Antibody substitutions against a Bacillaceae DUF2508 family protein

The antibody Fv covered a largely helical surface of a DUF2508 family protein from Bacillaceae, where lysines and glutamates surrounded aromatic and aliphatic side chains. All structures and binding outcomes were computed; none was measured.

Target sequence: MLFKRKGYLRKQADQSLLQTLHELKDVWNKQKEIVERSVEPSGAVLAKLKVDEAKYFFLLKEAKRRKIRMG

Starting design, which served as the first reference: VH: EVQLVESGGGLVQPGGSLRLSCAASGFNIRYLSMHWVRQAPGKGLEWVASINLSEGTTYYADSVKGRFTISADTSKNTAYLQMNSLRAEDTAVYYCARTFAYSPDFNAFDYWGQGTLVTVSS VL: DIQMTQSPSSLSASVGDRVTITCRASQSISDGLAWYQQKPGKAPKLLIYSDDILQSGVPSRFSGSRSGTDFTLTISSLQPEDFATYYCQQYYNVPITFGQGTKVEIK

In silico complex, binder last:
């Protein structure tokens, strides 16, 4: 049986959030490279870029609201 | 590779006009905001104007409103700054820069050109 | 308009020193703050955006922090290539405004 305090569970959630932020930043950066290498990117490609960007900045603002140290 | 190259600077008399160009490569200016920032000799950075082509909006510093016009030609991937009624205090190195985010909100400027010098002097 | 007040205006430091530069916004700008480095005759280079996020390719000795409307750029161990002028910038509202700059000189 795992005895966990409230602070331990919050630290686990913070670590998961930071990992997700790292992954979203990587996805966003890769999509930017695709768009920037394209002469005329499709509407679907641009839409994906904007969605990836919005996910990253939304989660970044959430992390700052929770006062999690950013890397 | 993202690059911004300014041109069109030079010596001009007070009341004169110049048109600056910012040729962009490695990205399409249609999908980002473009900016002009100037720096007088030995002084700090001053924002001048911005254009968001996807929204069709322009913004100007109070010091240049009515005298300067920011525009762009997407077919040439080039932004412009038309400067009219130039004054001595407009003397500066003019940089162009881009916003690094593709959302409509303003964000930091991740790439800058090397600048073009405008000298307004008799 | 949002005024950005940078301090100090200049400082002298040695290689290896910890350097701290501050920037205060005249009103709330949320996390809409960037730091730039500029060397003589060169364009500014983005170091940090969103008050504490390091731009890609920037060395980890650079860091940012925020307390309310007070923002800090820290260089943990100053290197020879770090002697430059540093600017903060708010991009939260138009007009976009910069701090006056901080010149970091070799001692």
């Amino acid at each position: 049986m795992l005895f966990k305090r409230k602070g331990y569970l919050r630290k686990q959630a913070d670590q998961s959030l930071l990992q997700t932020l790292h992954e979203l930043k990587d996805v966003w950066n890769k999509q930017k490279e695709i768009v920037e290498r394209s002469v005329e990117p499709s509407g679907a490609v641009l839409a994906k870029l904007k969605v990836d960007e919005a996910k990253y900045f939304f989660l970044l603002k959430e992390a700052k609201r929770r006062k999690i140290r950013m890397g | 590779e993202v690059q911004l190259v300014e041109s069109g600077g030079g010596l001009v008399q007070p009341g004169g006009s110049l048109r600056l160009s910012c040729a962009a490569s490695g990205f399409n200016i249609r999908y980002l905001s473009m900016h002009w920032v100037r720096q007088a000799p030995g002084k700090g950075l001053e924002w001048v104007a911005s254009i968001n082509l996807s929204e069709g909006t322009t913004y100007y510093a109070d010091s240049v409103k009515g005298r300067f016009t920011i525009s762009a030609d997407t077919s040439k991937n080039t932004a412009y700054l038309q400067m009219n009624s130039l004054r001595a205090e407009d003397t500066a190195v003019y940089y162009c820069a881009r916003t690094f985010a593709y959302s409509p909100d303003f964000n930091a400027f991740d790439y800058w050109g090397q600048g073009t010098l405008v000298t307004v002097s008799s | 308009d949002i005024q950005m007040t940078q301090s100090p205006s200049s400082l002298s430091a040695s290689v290896g020193d910890r350097v701290t530069i501050t920037c205060r916004a005249s009103q709330s700008i949320s996390d809409g703050l960037a730091w730039y480095q500029q060397k003589p005759g060169k364009a500014p280079k983005l170091l940090i955006y969103s008050d504490d996020i390091l731009q890609s390719g920037v060395p980890s000795r650079f860091s940012g922090s925020r307390s309310g409307t007070d923002f800090t750029l820290t260089i943990s161990s100053l290197q020879p290539e770090d002697f430059a002028t540093y600017y903060c910038q708010q991009y939260y509202n138009v007009p976009i405004t910069f701090g006056q700059g901080t010149k970091v000189e070799i001692k």

Numbering ran sequentially along each chain. Antibody residues are marked heavy or light, and each candidate was built from the reference, the best design so far.

1. Light Ser50→Pro and light Ile53→Phe altered CDR-L2, where the serine backbone hydrogen-bonded to target Lys64 and the isoleucine lay against Leu60. The candidate was predicted to bind worse. It had no reliable pose; proline may have distorted the loop, or phenylalanine crowded it.

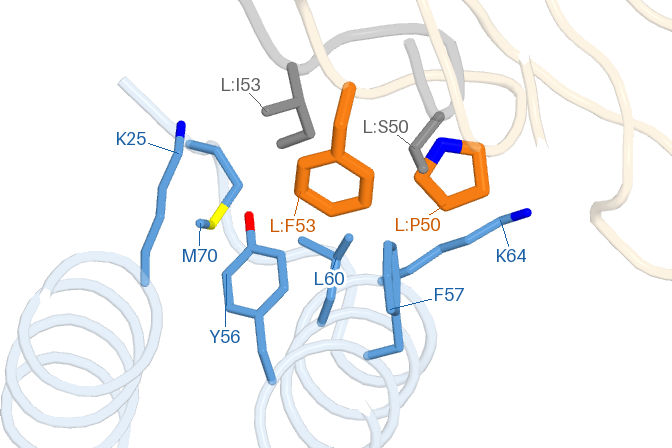
Light Ser50→Pro and Ile53→Phe near target Leu60 and Lys64, with old side chains gray, new ones orange and target residues blue. Only one of the repeated predictions is pictured each time, with dashes for its possible hydrogen bonds; the text counts only contacts that most of the models share.

2. Heavy Tyr31→Ile replaced a ring resting on target Pro41 and Leu46, while heavy Ala101→Ile enlarged a residue that grazed Glu53. The modelled interface deteriorated. The antibody could not be placed confidently, leaving lost aromatic packing and added bulk both plausible causes.

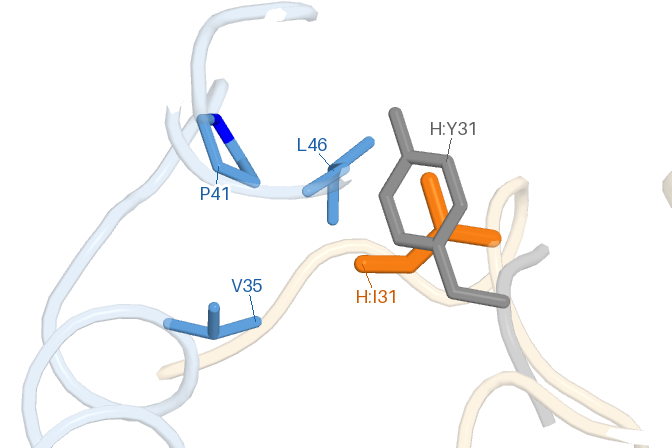
Heavy Tyr31→Ile beside target Val35, Pro41 and Leu46.

3. Heavy Ser54→Glu changed a CDR-H2 residue with no steady target contact. The modelled interface improved, and this candidate became the reference. The glutamate formed a salt bridge with target Lys50, apparently supplying the reach and charge that serine lacked.

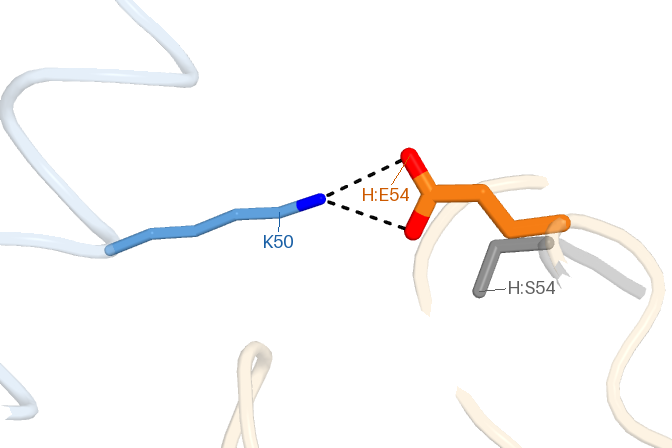
Heavy Ser54→Glu with target Lys50.

4. Heavy Ala101→His substituted the CDR-H3 alanine that brushed target Glu53. Predicted binding was far worse, and the pose was uncertain. Since this substitution stood alone, it suggested little room for a large side chain, consistent with candidate 2.

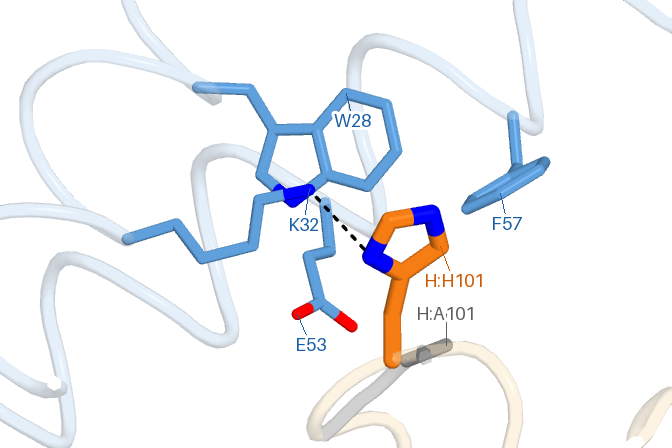
Heavy Ala101→His among target Trp28, Lys32, Glu53 and Phe57.

5. Heavy Gly26→Asn was paired with heavy Asp110→Pro. The glycine only skimmed target Glu36, and the aspartate had no lasting target contact. The modelled interface deteriorated sharply, with no dependable pose. Lost contacts could hardly explain this, though proline might have reshaped the base of CDR-H3.

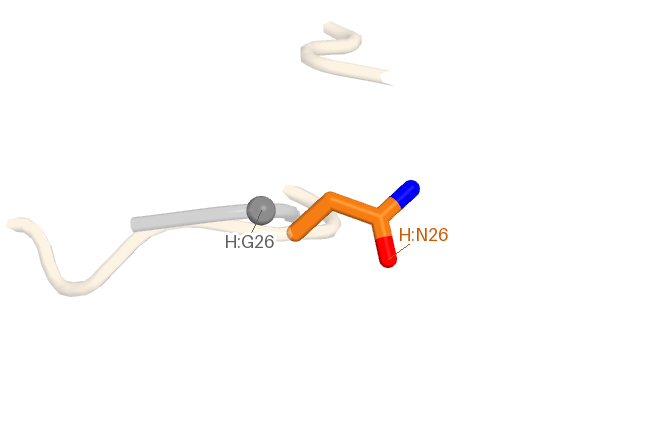
Heavy Gly26→Asn laid onto the reference pose, with no target residue close enough to draw.

6. Heavy Tyr31→Ile and heavy Glu54→Gln replaced the ring on target Pro41 and Leu46 and the acid paired with Lys50. This candidate was predicted to bind far worse. Its placement was unresolved, but neutral glutamine cannot form a salt bridge, and reduced packing may have compounded that loss.

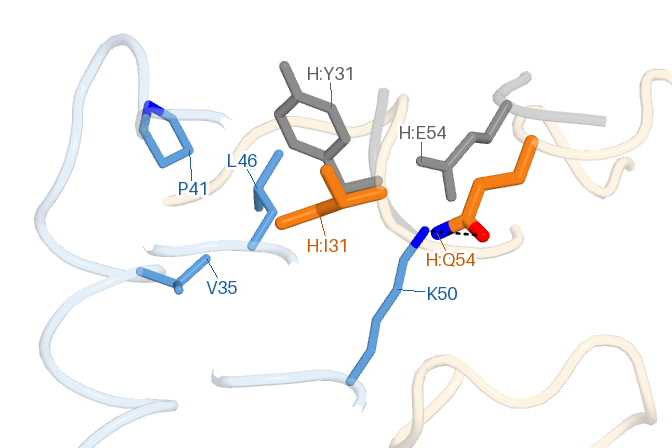
Heavy Tyr31→Ile and Glu54→Gln near target Pro41, Leu46 and Lys50.

7. Light Asp31→Leu removed an acid that paired with target Lys61 and touched Lys64; light Tyr49→Asp replaced a framework ring lying on Phe57. The modelled interface deteriorated greatly, and no trustworthy pose emerged. Putting a hydrocarbon beside lysines and a charge beside phenylalanine probably mismatched one or both sites.

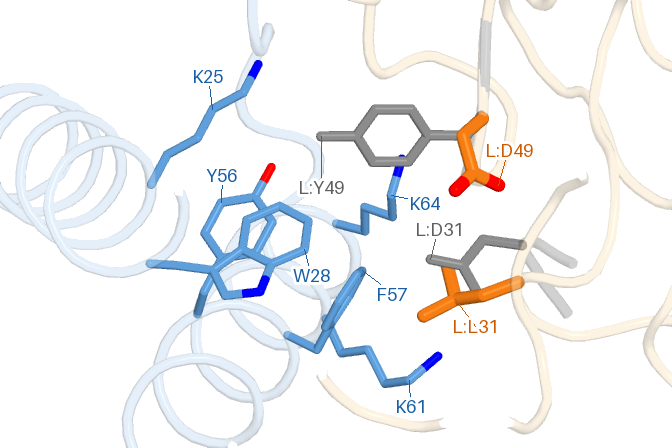
Light Asp31→Leu and Tyr49→Asp laid onto the reference pose, near target Phe57, Lys61 and Lys64.

8. Light Ser50→Val and light Ile53→Leu changed the residues that bonded to target Lys64 and contacted Leu60 and Met70, respectively. Predicted binding worsened. The valine kept the backbone bond and touched Phe57 and Leu60, the leucine retained only Leu60, and heavy Phe106 reached Phe57. However, the salt bridges from light Asp31 to Lys61 and light Asp51 to Lys64 disappeared, perhaps outweighing the added packing.

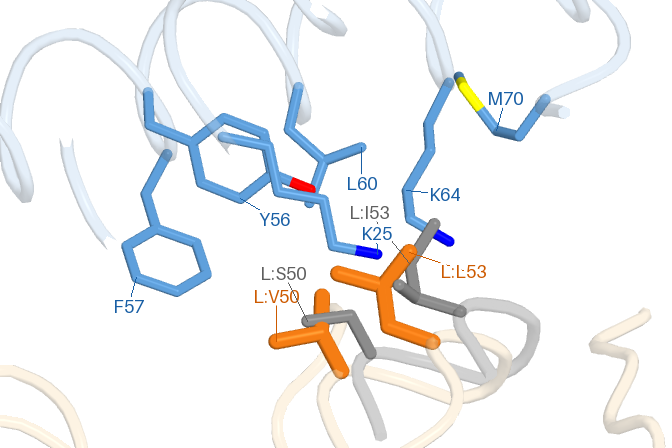
Light Ser50→Val and Ile53→Leu near target Phe57, Leu60, Lys64 and Met70.

9. Heavy Gly26→Thr added a side chain where glycine grazed target Glu36. The modelled interface was about as good as before, so the reference stayed. Threonine made the same marginal contact, suggesting that glycine was dispensable here.

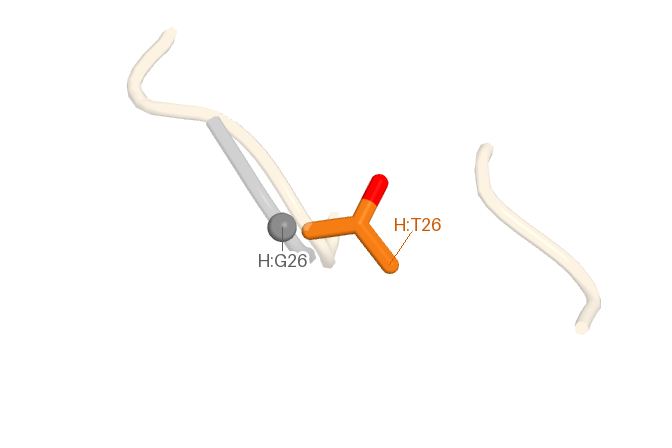
Heavy Gly26→Thr, with no target residue within drawing range.

10. Light Ser30→Asp changed a CDR-L1 residue that scarcely reached target Lys61, and light Ile53→Val shortened the side chain on Leu60 and Met70. The candidate was predicted to bind better, and both substitutions were carried forward. The aspartate formed a salt bridge with Lys61, while the valine kept only Leu60. Heavy Ala101 now packed against Glu53, and heavy Phe106 against Phe57. The new charge pair was a plausible contributor, although neither substitution was tested alone.

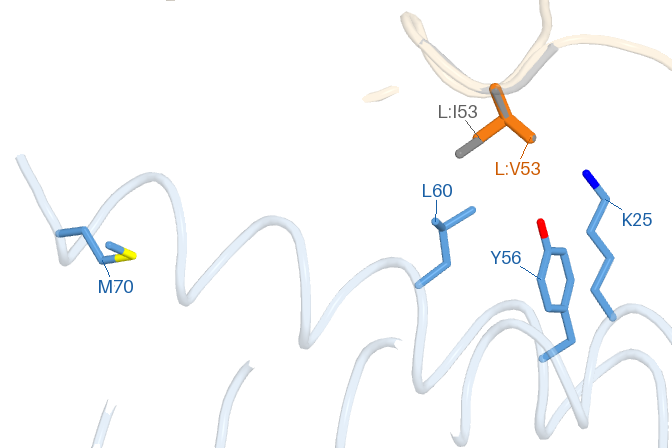
Light Ile53→Val near target Tyr56, Leu60 and Met70.

11. Heavy Tyr31→Ile, at the contact with target Pro41 and Leu46, accompanied heavy Ser103→Thr, where the backbone bonded to Glu53. A large deterioration of the modelled interface followed. The isoleucine retained only Leu46; the threonine kept the backbone bond and added a side-chain bond to Glu53. Heavy Tyr102 lost its hydrogen bond to Glu36, and heavy Ala101 and Phe106 lost their packing. Either substitution might have shifted CDR-H3.

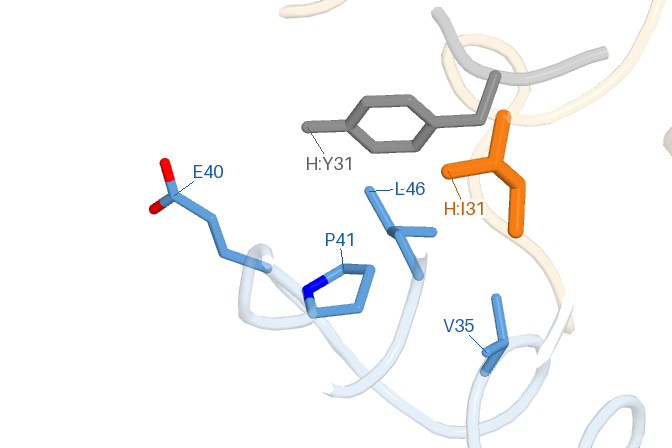
Heavy Tyr31→Ile near target Val35, Glu40, Pro41 and Leu46.

12. Light Asp52→Glu lengthened an acid that bridged target Lys64 and Lys67. Predicted binding was essentially unchanged, and the reference stood. The glutamate traded those bridges for packing on Lys64 and Met70, and heavy Ala101 lost its packing on Glu53. Light Asp31 gained a salt bridge with Lys64, possibly compensating.

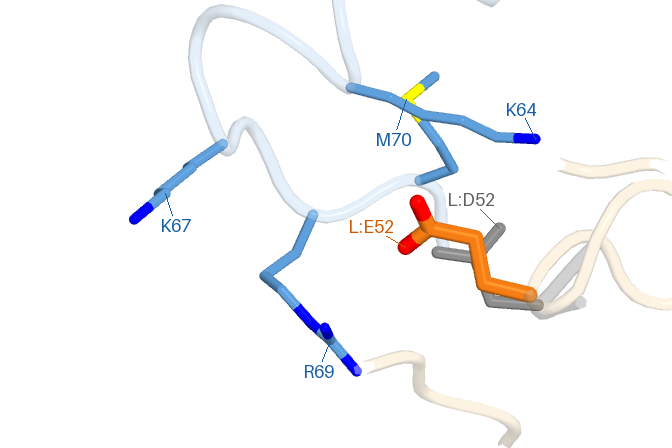
Light Asp52→Glu near target Lys64, Lys67 and Met70.

13. Heavy Phe100→Leu replaced a ring touching target Trp28 and Phe57, at a position whose backbone bonded to Lys32. Light Tyr49→Phe removed the hydroxyl from a residue that hydrogen-bonded to Tyr56 and rested on Phe57. The modelled interface improved, making this the reference. The leucine kept Trp28 and Lys32, the phenylalanine kept only Phe57, and heavy Ala101 and Phe106 lost their packing. These contacts did not explain the gain, and neither substitution could be credited separately.

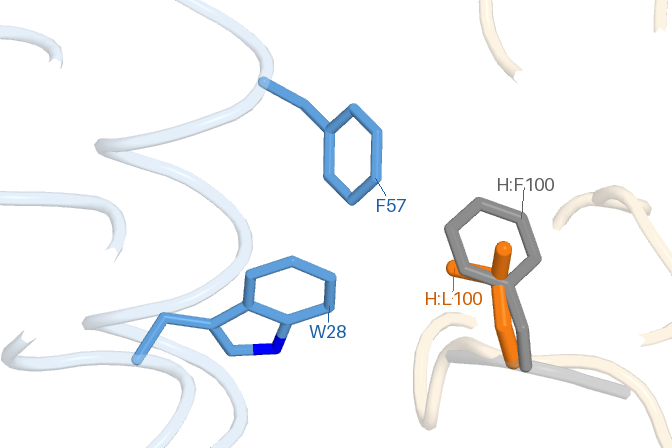
Heavy Phe100→Leu beside target Trp28 and Phe57.

14. Heavy Ser103→Gly and light Asp52→Met altered the residues bonded to target Glu53 and paired with Lys64 and Lys67, respectively. The candidate was predicted to bind about as well and was not adopted. Glycine preserved the backbone bond, which needs no side chain, and methionine packed against Lys64 and Met70. Light Asp31 again bridged to Lys64, and light Phe49 reached Trp28, perhaps offsetting the lost charge.

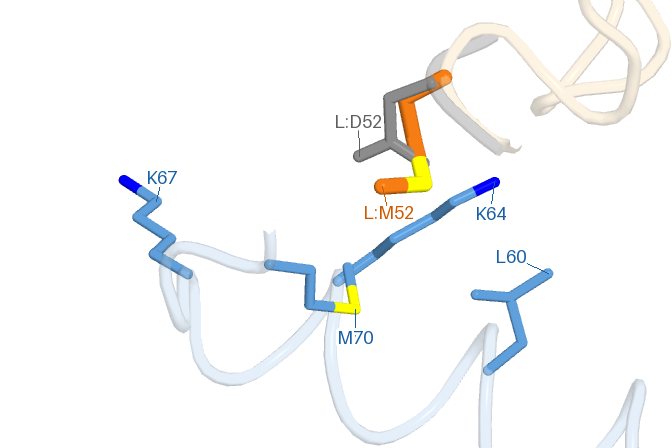
Light Asp52→Met near target Leu60, Lys64, Lys67 and Met70.

15. Heavy Leu100→Ile changed the branching of the residue that touched target Trp28 and bonded to Lys32. The modelled interface held level, leaving the reference in place. Isoleucine kept both interactions, and light Phe49 also touched Trp28, so either aliphatic shape appeared to fit.

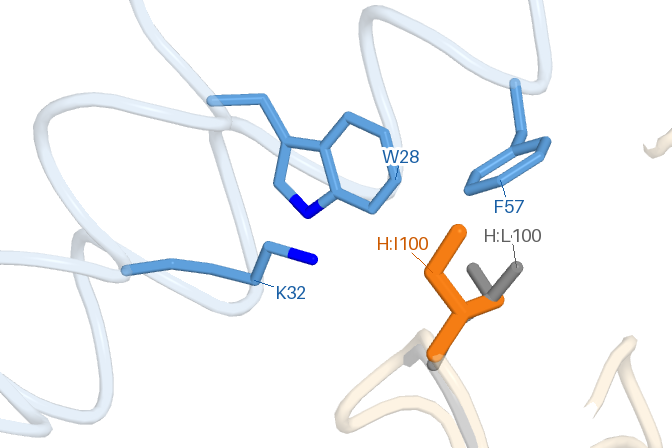
Heavy Leu100→Ile near target Trp28, Lys32 and Phe57.

Candidate 13 was the best overall, with a confidently modelled interface and far better predicted binding than the start. It carried heavy Ser54→Glu and Phe100→Leu, plus light Ser30→Asp, Tyr49→Phe and Ile53→Val.

Final design: VH: EVQLVESGGGLVQPGGSLRLSCAASGFNIRYLSMHWVRQAPGKGLEWVASINLEEGTTYYADSVKGRFTISADTSKNTAYLQMNSLRAEDTAVYYCARTLAYSPDFNAFDYWGQGTLVTVSS VL: DIQMTQSPSSLSASVGDRVTITCRASQSIDDGLAWYQQKPGKAPKLLIFSDDVLQSGVPSRFSGSRSGTDFTLTISSLQPEDFATYYCQQYYNVPITFGQGTKVEIK

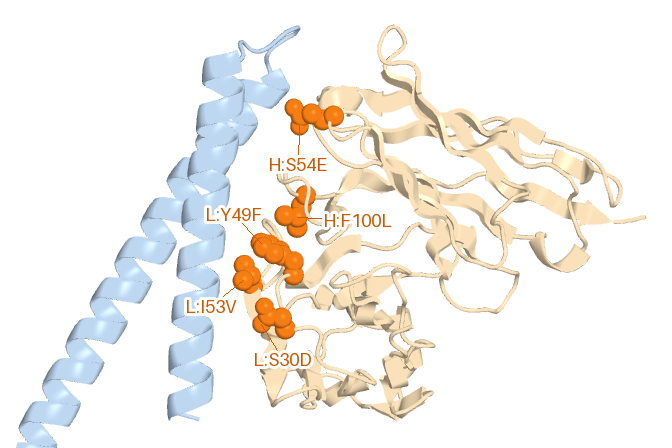
The final complex, with the target pale blue, the antibody pale orange and side chains differing from the start as orange spheres.

The predictions favored acids facing the target's lysines: heavy Glu54 at Lys50, light Asp30 and Asp31 at Lys61, and light Asp51 at Lys64. Light position 52 tolerated glutamate or methionine. Hydrophobic contacts suited the intervening surface, with heavy Leu100 or Ile100 on Trp28, light Phe49 on Phe57 and light Val53 on Leu60. Heavy Tyr102 lay against Lys32 and Leu49, joined heavy Arg98 in bonding to Glu36, and shared backbone bonding to Glu53 with heavy Ser103.

The predictions also favored keeping heavy Tyr31 on Pro41 and Leu46, since every candidate with isoleucine there fared worse, though always with another substitution. They argued against bulk at heavy position 101 and, less conclusively, against proline at light 50 or heavy 110, charge at light 49, and added packing that cost the salt bridges to Lys61 and Lys64.